Designing a minibinder against RimM

The target was RimM, a ribosome maturation factor from Bacillales. All structures and binding effects described here came from computational prediction, not from laboratory experiments.

Target sequence: MTTPESFVVGNIVKPQGLHGEVRVKIRTDFPEMRFSPGSSLTLVHSRAELPSSVTVAHSRRHRGVYIVKFREFDSIDEVEKLRGAEIRIPKDALHELGEHEYYFHEIIGCDVFTTDGAHVGTVKEILQPGANDVWVVKRQGSQKDLYLPYIADVVKQVFPEQKRIVIEWMEGLE

Starting binder: RRYAEGPNGRGRTTPRPGPSAPFFLRILRAKTNAARAAIAREALAALRDEETDEEYELLREVLDVFIEQARP

The two are predicted to dock like this:
Amino acid sequence: MTTPESFVVGNIVKPQGLHGEVRVKIRTDFPEMRFSPGSSLTLVHSRAELPSSVTVAHSRRHRGVYIVKFREFDSIDEVEKLRGAEIRIPKDALHELGEHEYYFHEIIGCDVFTTDGAHVGTVKEILQPGANDVWVVKRQGSQKDLYLPYIADVVKQVFPEQKRIVIEWMEGLE
Amino acid sequence: RRYAEGPNGRGRTTPRPGPSAPFFLRILRAKTNAARAAIAREALAALRDEETDEEYELLREVLDVFIEQARP
Repeated sequence: MTTPESFVVGNIVKPQGLHGEVRVKIRTDFPEMRFSPGSSLTLVHSRAELPSSVTVAHSRRHRGVYIVKFREFDSIDEVEKLRGAEIRIPKDALHELGEHEYYFHEIIGCDVFTTDGAHVGTVKEILQPGANDVWVVKRQGSQKDLYLPYIADVVKQVFPEQKRIVIEWMEGLE
Repeated sequence: RRYAEGPNGRGRTTPRPGPSAPFFLRILRAKTNAARAAIAREALAALRDEETDEEYELLREVLDVFIEQARP
């Protein structure tokens, strides 16, 4: 039986305001998800005994940090003891990553096939223009790369362990 | 194995659309290069104030590829 692990998603810097908000340094790639209302998180502090579980009541992004209110604390006096605490999630919560989200390294190098089984090429690059992501595919026997918008109408299945992707071919792709 | 957490928000790709999500699908379904160009112009105008300069320039470059791929 392996010991459960937890992962840092933020650090409590200091109280924010008078009503139980805290300023949180971001340590996660998904702060909107991790600090969303209803999220269950763990506080760990080297010098204080804290509740093992806290729940986000509300949060907001403020410049490069998050301002978070936990349901369990309502005043500046209550959250002062949280200064310096780590905010962590258990290892099991890592499986709450959104369906169909992937690391770049899981997608780059995948072979791309149409739903009919035709081989299209291999993903070489991912672009993030602020709109939908675009997967760039190097085609065999072509000097011209294929640009795939990562949208459900185009990308139908991803099998990262097999390094395979299945797409629905659309006329506008070439 | 998928890792959900890291110190950096970059390096992950998702199908979730931003506020302007449908314009790629509209471009892919458009029947003419002129229609694609019009949709691209609309998208650039709509997103100018929602993207960094760097993102906007990349978006422009990406949209140009879709227009160039379509034969008139």

The 72-residue binder began with a long loop and a short strand, followed by three helices. The strand paired with RimM's Tyr102, setting binder Thr13 among the target's Phe104, Ile126 and Trp135. The first helix rested on the target's Pro149 and Met170, and the third on its Pro129 and Tyr147. Each round mutated the baseline, meaning the best binder so far.

1. After Glu5 to Val, Pro7 to Met, Arg29 to Ile and Phe66 to His, predicted affinity fell sharply. Loop residue Glu5 had formed a salt bridge with RimM's Arg34, and helical Arg29 another with its Asp153; the hydrophobic replacements could form neither. His66 lost phenylalanine's packing on target Tyr147 and Pro149, and the pose shifted.

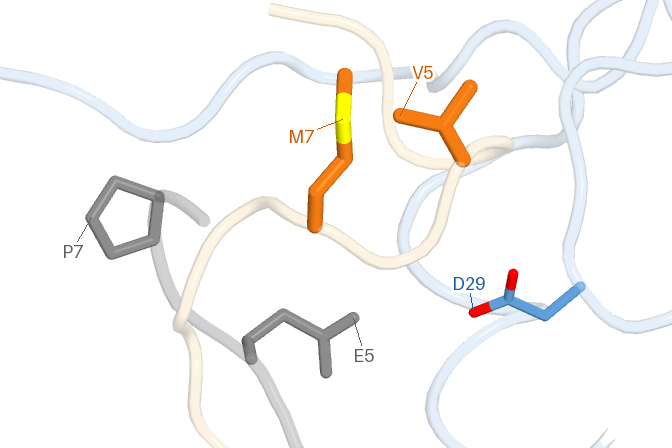
Glu5 to Val and Pro7 to Met near RimM's Asp29, with old side chains gray, new ones orange and target residues blue. These views use one predicted model apiece and draw its polar contacts as dashes; the description keeps to bonds found in a majority of the models.

2. Swapped into the baseline, Ala4 to Ser and Gly11 to Pro barely altered predicted binding. In the opening loop, Ser4 gave up contacts with RimM's Leu97 and Tyr103. Pro11 kept the backbone hydrogen bond to target Phe104 and added packing there, perhaps compensating.

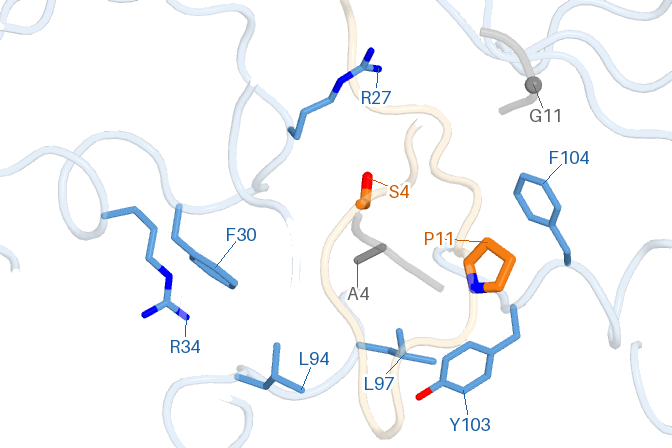
Ala4 to Ser and Gly11 to Pro, with RimM's Leu97, Tyr103 and Phe104.

3. A variant carrying Gly11 to Ala, Phe24 to Leu, Leu59 to Pro and Val65 to Ile was predicted to bind worse than the baseline. Ala11 and Ile65 added packing, but the smaller Leu24 no longer reached RimM's Pro149. Pro59 lost contact with target Pro129 and may have strained the third helix, since proline lacks a backbone hydrogen-bond donor.

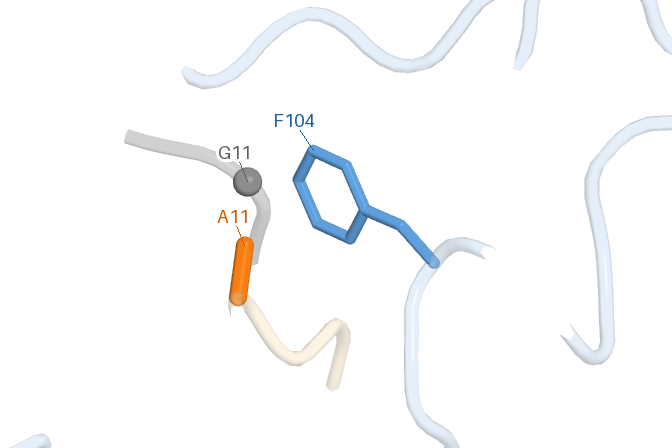
Gly11 to Ala beside RimM's Phe104.

4. Predicted affinity after Arg2 to Lys and Gly6 to Lys was essentially unchanged. The loop lost its contacts from these positions to RimM's Leu97, Gly98 and Asp29, which suggested they contributed little.

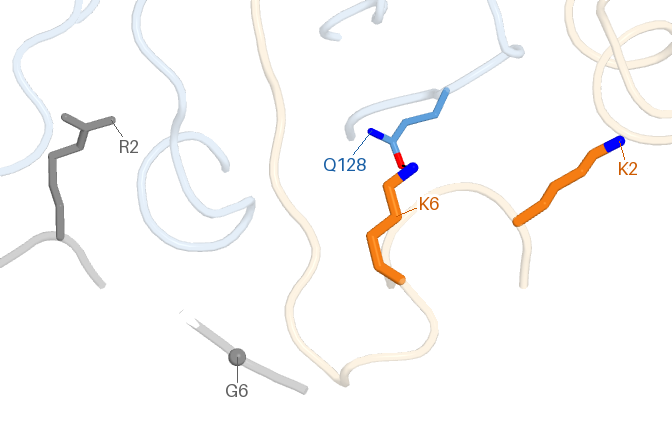
Arg2 to Lys and Gly6 to Lys near RimM's Gln128.

5. Introducing Tyr3 to Val and Gly6 to Lys left modelled binding about the same. Backbone hydrogen bonds to RimM's Tyr103 and Asp29 disappeared, again implying a loosely held loop.

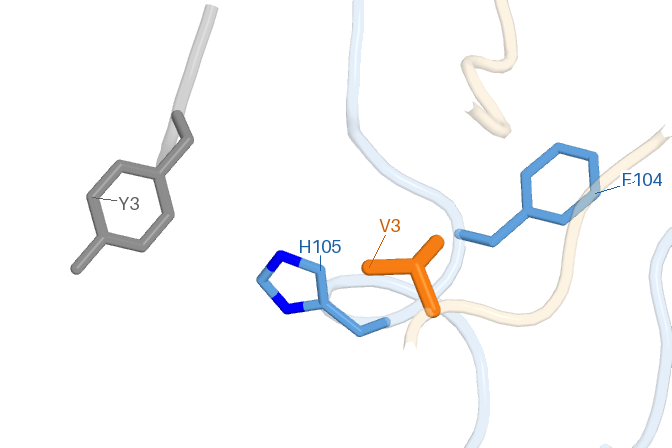
Tyr3 to Val near RimM's Phe104 and His105.

6. The variant with Ala4 to Ser, Pro15 to Met, Pro17 to Glu and Val62 to Ile was judged better in predicted binding and became the baseline. The pose shifted. Just beyond the strand, Pro15 had touched RimM's His100 and Tyr150; Met15 formed a backbone hydrogen bond with His100 and spread across Tyr150, Ile151 and Ala152. In the third helix, Ile62 added target Leu127, Pro129 and Val134 to valine's contact with Tyr147. Ser4 and Glu17 made little or no contact. Fuller packing plausibly helped, though no mutation was tested alone.

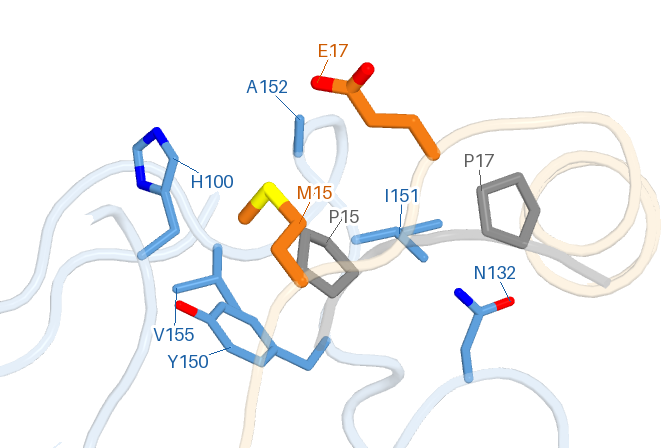
Pro15 to Met and Pro17 to Glu, with RimM's His100, Asn132, Tyr150 and Ile151.

7. With Ser4 to Asp, Gly6 to Ala, Ala21 to Leu and Leu59 to Gln, predicted affinity dropped steeply. Positions 4 and 6 stayed largely unengaged, and Gln59 gained a hydrogen bond to RimM's Pro129. However, Leu21 lost alanine's backbone hydrogen bond to target Asn132, and the pose moved. Extra bulk may have crowded the start of the first helix.

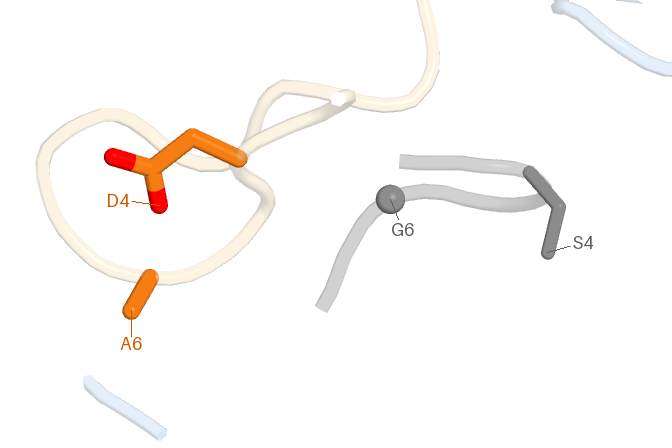
Ser4 to Asp and Gly6 to Ala, with no target residue close enough to show.

8. Placed in the baseline, Arg2 to Val, Gly6 to Ile, Arg12 to Leu and Glu55 to Leu weakened predicted binding. On the strand, Leu12 traded arginine's salt bridge to RimM's Glu101 and hydrogen bond to Tyr103 for hydrophobic packing, possibly a poor exchange. Val2 lost target Leu127, Leu55 lost Gly130, and the pose shifted.

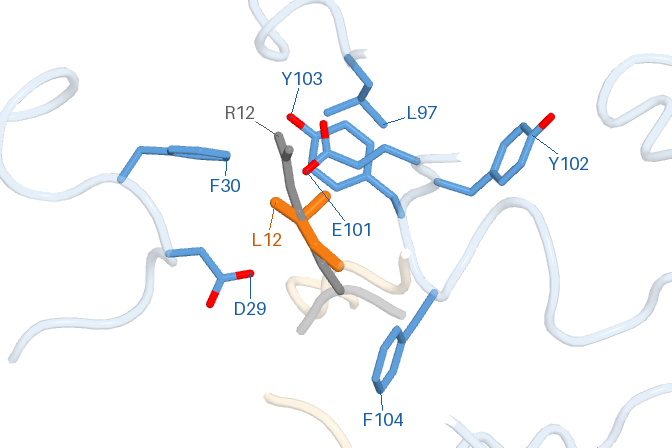
Arg12 to Leu among RimM's Phe30, Leu97, Glu101 and Tyr103.

9. The Pro22 to Glu and Glu68 to Ala variant was computed to bind better and was carried forward. Neither helical position held a steady target contact before or after, so direct contacts did not explain the gain. Elsewhere, binder Ala21 settled against RimM's Ile151, and binder Leu59 against its Ala131.

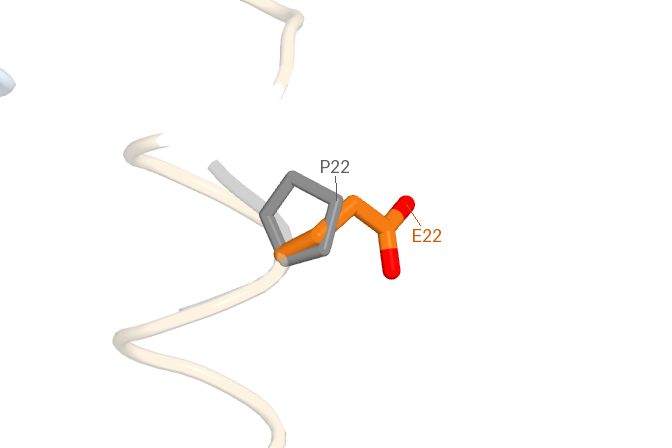
Pro22 to Glu, with no target residue in range.

10. Following Leu47 to Asn and Leu58 to Phe, predicted affinity declined. Asn47 lost a glancing contact with RimM's Ala131. Phe58 reached target Leu127 and Gln128 as well as Pro129, but binder Glu55 came off Pro129 and Gly130. The larger ring may have displaced its helical neighbor.

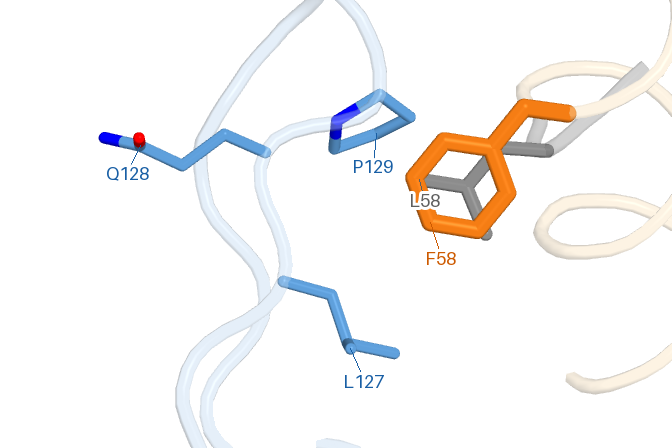
Leu58 to Phe against RimM's Leu127, Gln128 and Pro129.

11. Adding Ser4 to Asp and Met15 to Arg made little difference to expected binding. Asp4 barely met the target. Arg15 preserved methionine's contacts and added a hydrogen bond to RimM's His100, suggesting that either long side chain could cover this patch.

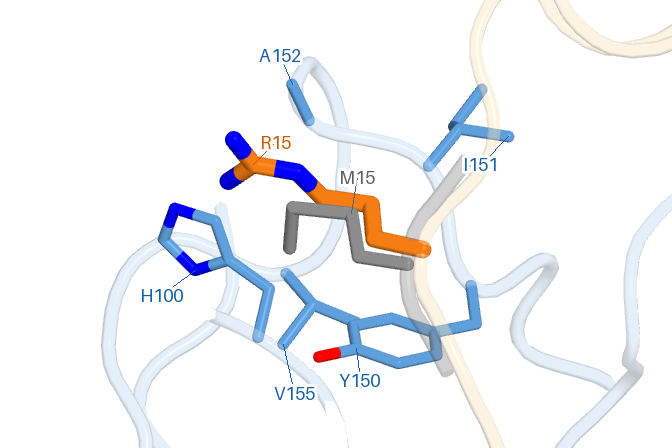
Met15 to Arg beside RimM's His100, Tyr150, Ile151 and Ala152.

12. Compared with the baseline, the Gly6 to Leu and Pro7 to Val variant had equivalent predicted binding. Neither loop position engaged RimM steadily in either design, so the added hydrophobic surface apparently went unused.

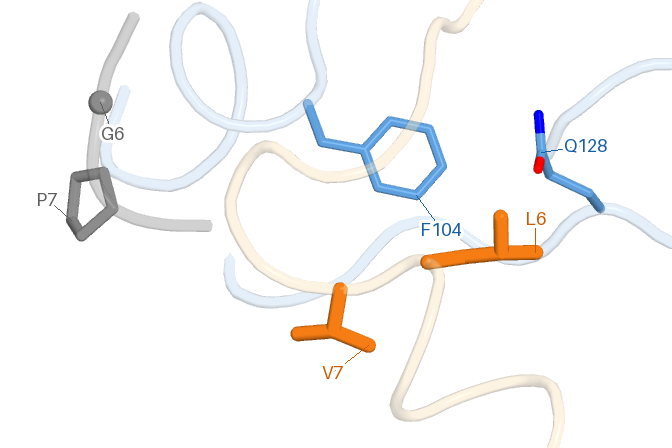
Gly6 to Leu and Pro7 to Val near RimM's Phe104 and Gln128.

13. Predicted affinity after Asn8 to Asp, Leu25 to Arg, Glu51 to Leu and Ile62 to Val held roughly steady. Val62 retained only RimM's Tyr147, while Arg25 exchanged packing on target Met170 for a salt bridge to Asp153. Leu51 packed on target Gly130, and Asp8 stayed free. Gains may have balanced losses, or Ile62 may have mattered less than its contacts implied.

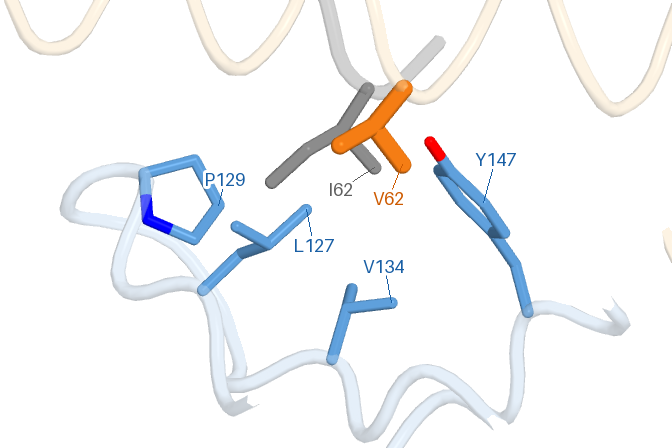
Ile62 to Val, with RimM's Leu127, Pro129, Val134 and Tyr147.

14. Brought into the baseline, Thr13 to Asn and Glu51 to Ser greatly impaired predicted binding. Asn13 kept the strand pairing but lost threonine's hydrogen bond to RimM's Asp133 and its packing on Tyr102. Threonine offers a hydroxyl, a methyl group and a preference for strands, which probably suited this largely hydrophobic pocket. Glu51 had only grazed the target, making position 13 the likelier cause.

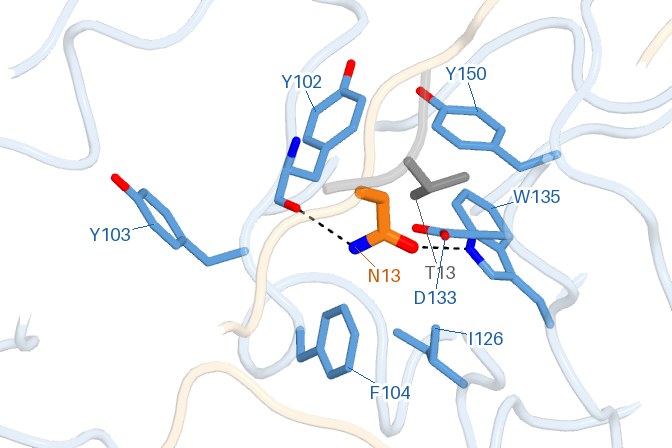
Thr13 to Asn among RimM's Tyr102, Phe104, Ile126, Asp133 and Trp135.

15. The Tyr3 to Arg and Leu58 to Asp variant was judged far worse in modelled binding. Arg3 only brushed the target. Asp58 still touched RimM's Pro129, but placed a charge against a nonpolar ring, probably at a cost. Binder Ser20 also lost its hold on target Ala131 and Asn132.

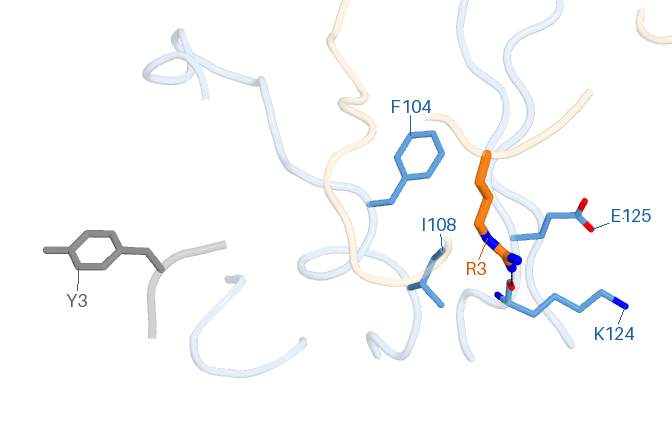
Tyr3 to Arg near RimM's Phe104 and Glu125.

16. After Asn33 to Gln and Tyr56 to His, predicted affinity improved, and this design became the baseline. Position 33, in the second helix, made no steady contact, and position 56 still only grazed RimM's Pro129. Binder Arg36 gained a hydrogen bond to the backbone of target Gly172 as binder Leu28 lost contact there, but the cause of the improvement remained unclear.

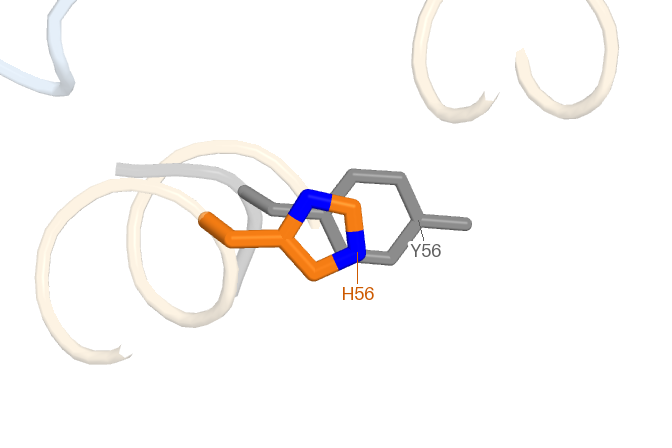
Tyr56 to His, with no target residue near enough to draw.

17. Together, Tyr3 to Glu, Ala21 to Ile, Phe24 to Leu and Arg29 to Met severely reduced predicted binding. The complex could not be modelled reliably, leaving the new contacts unknown. Previously, Tyr3 had touched RimM's Phe104, Ala21 its Asn132 and Ile151, and Phe24 its Asn132, Val134 and Pro149. Enlarging position 21 and shrinking position 24 echoed rounds 7 and 3, although neither change was isolated.

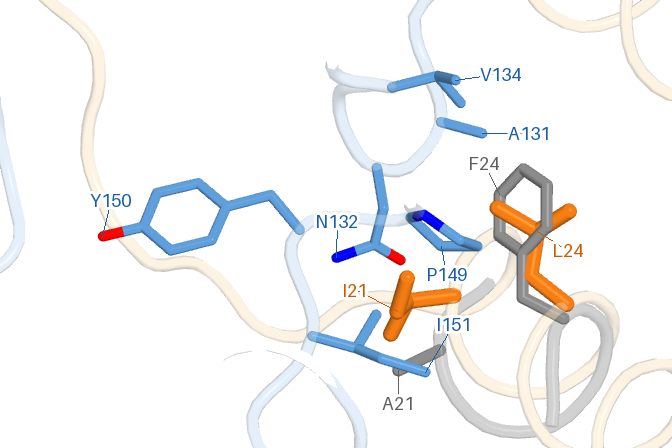
Ala21 to Ile and Phe24 to Leu on the earlier pose, with RimM's Asn132, Val134, Pro149 and Ile151.

The best design came from round 16 and combined the mutations of rounds 6, 9 and 16. It was predicted to bind far better than the start, through a confidently modelled interface.

Final binder: RRYSEGPNGRGRTTMREGPSAEFFLRILRAKTQAARAAIAREALAALRDEETDEEHELLREILDVFIAQARP

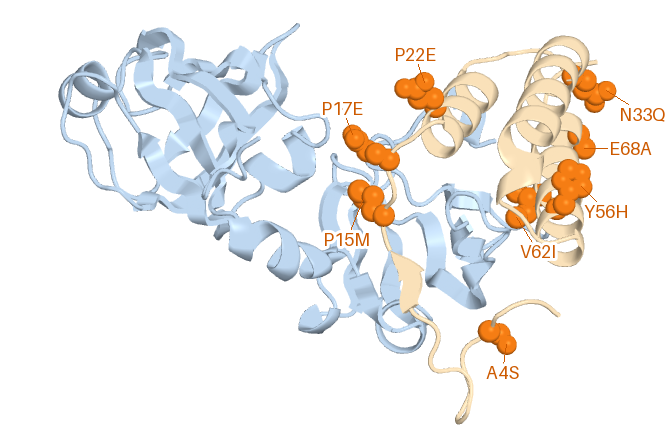
The final complex, with RimM pale blue, the binder pale orange and side chains differing from the start as orange spheres.

Overall, the predictions favored a strand paired with RimM's Tyr102, carrying Arg12 beside target Glu101 and Thr13 in the pocket lined by target Phe104, Ile126 and Trp135. A long methionine or arginine at binder position 15 suited the target's Tyr150 patch. The first helix did best with small Ala21 and aromatic Phe24, while Leu28 covered target Pro149 and Met170. In the third, Leu58, Leu59, isoleucine or valine at 62, and Phe66 supplied hydrophobic packing across target Pro129 and Tyr147.

The opening loop tolerated many substitutions. The changes to avoid, all inferred from combined mutations, were leucine at 12 or 24, asparagine at 13, bulk at 21, a charge or large ring at 58, and proline or glutamine at 59.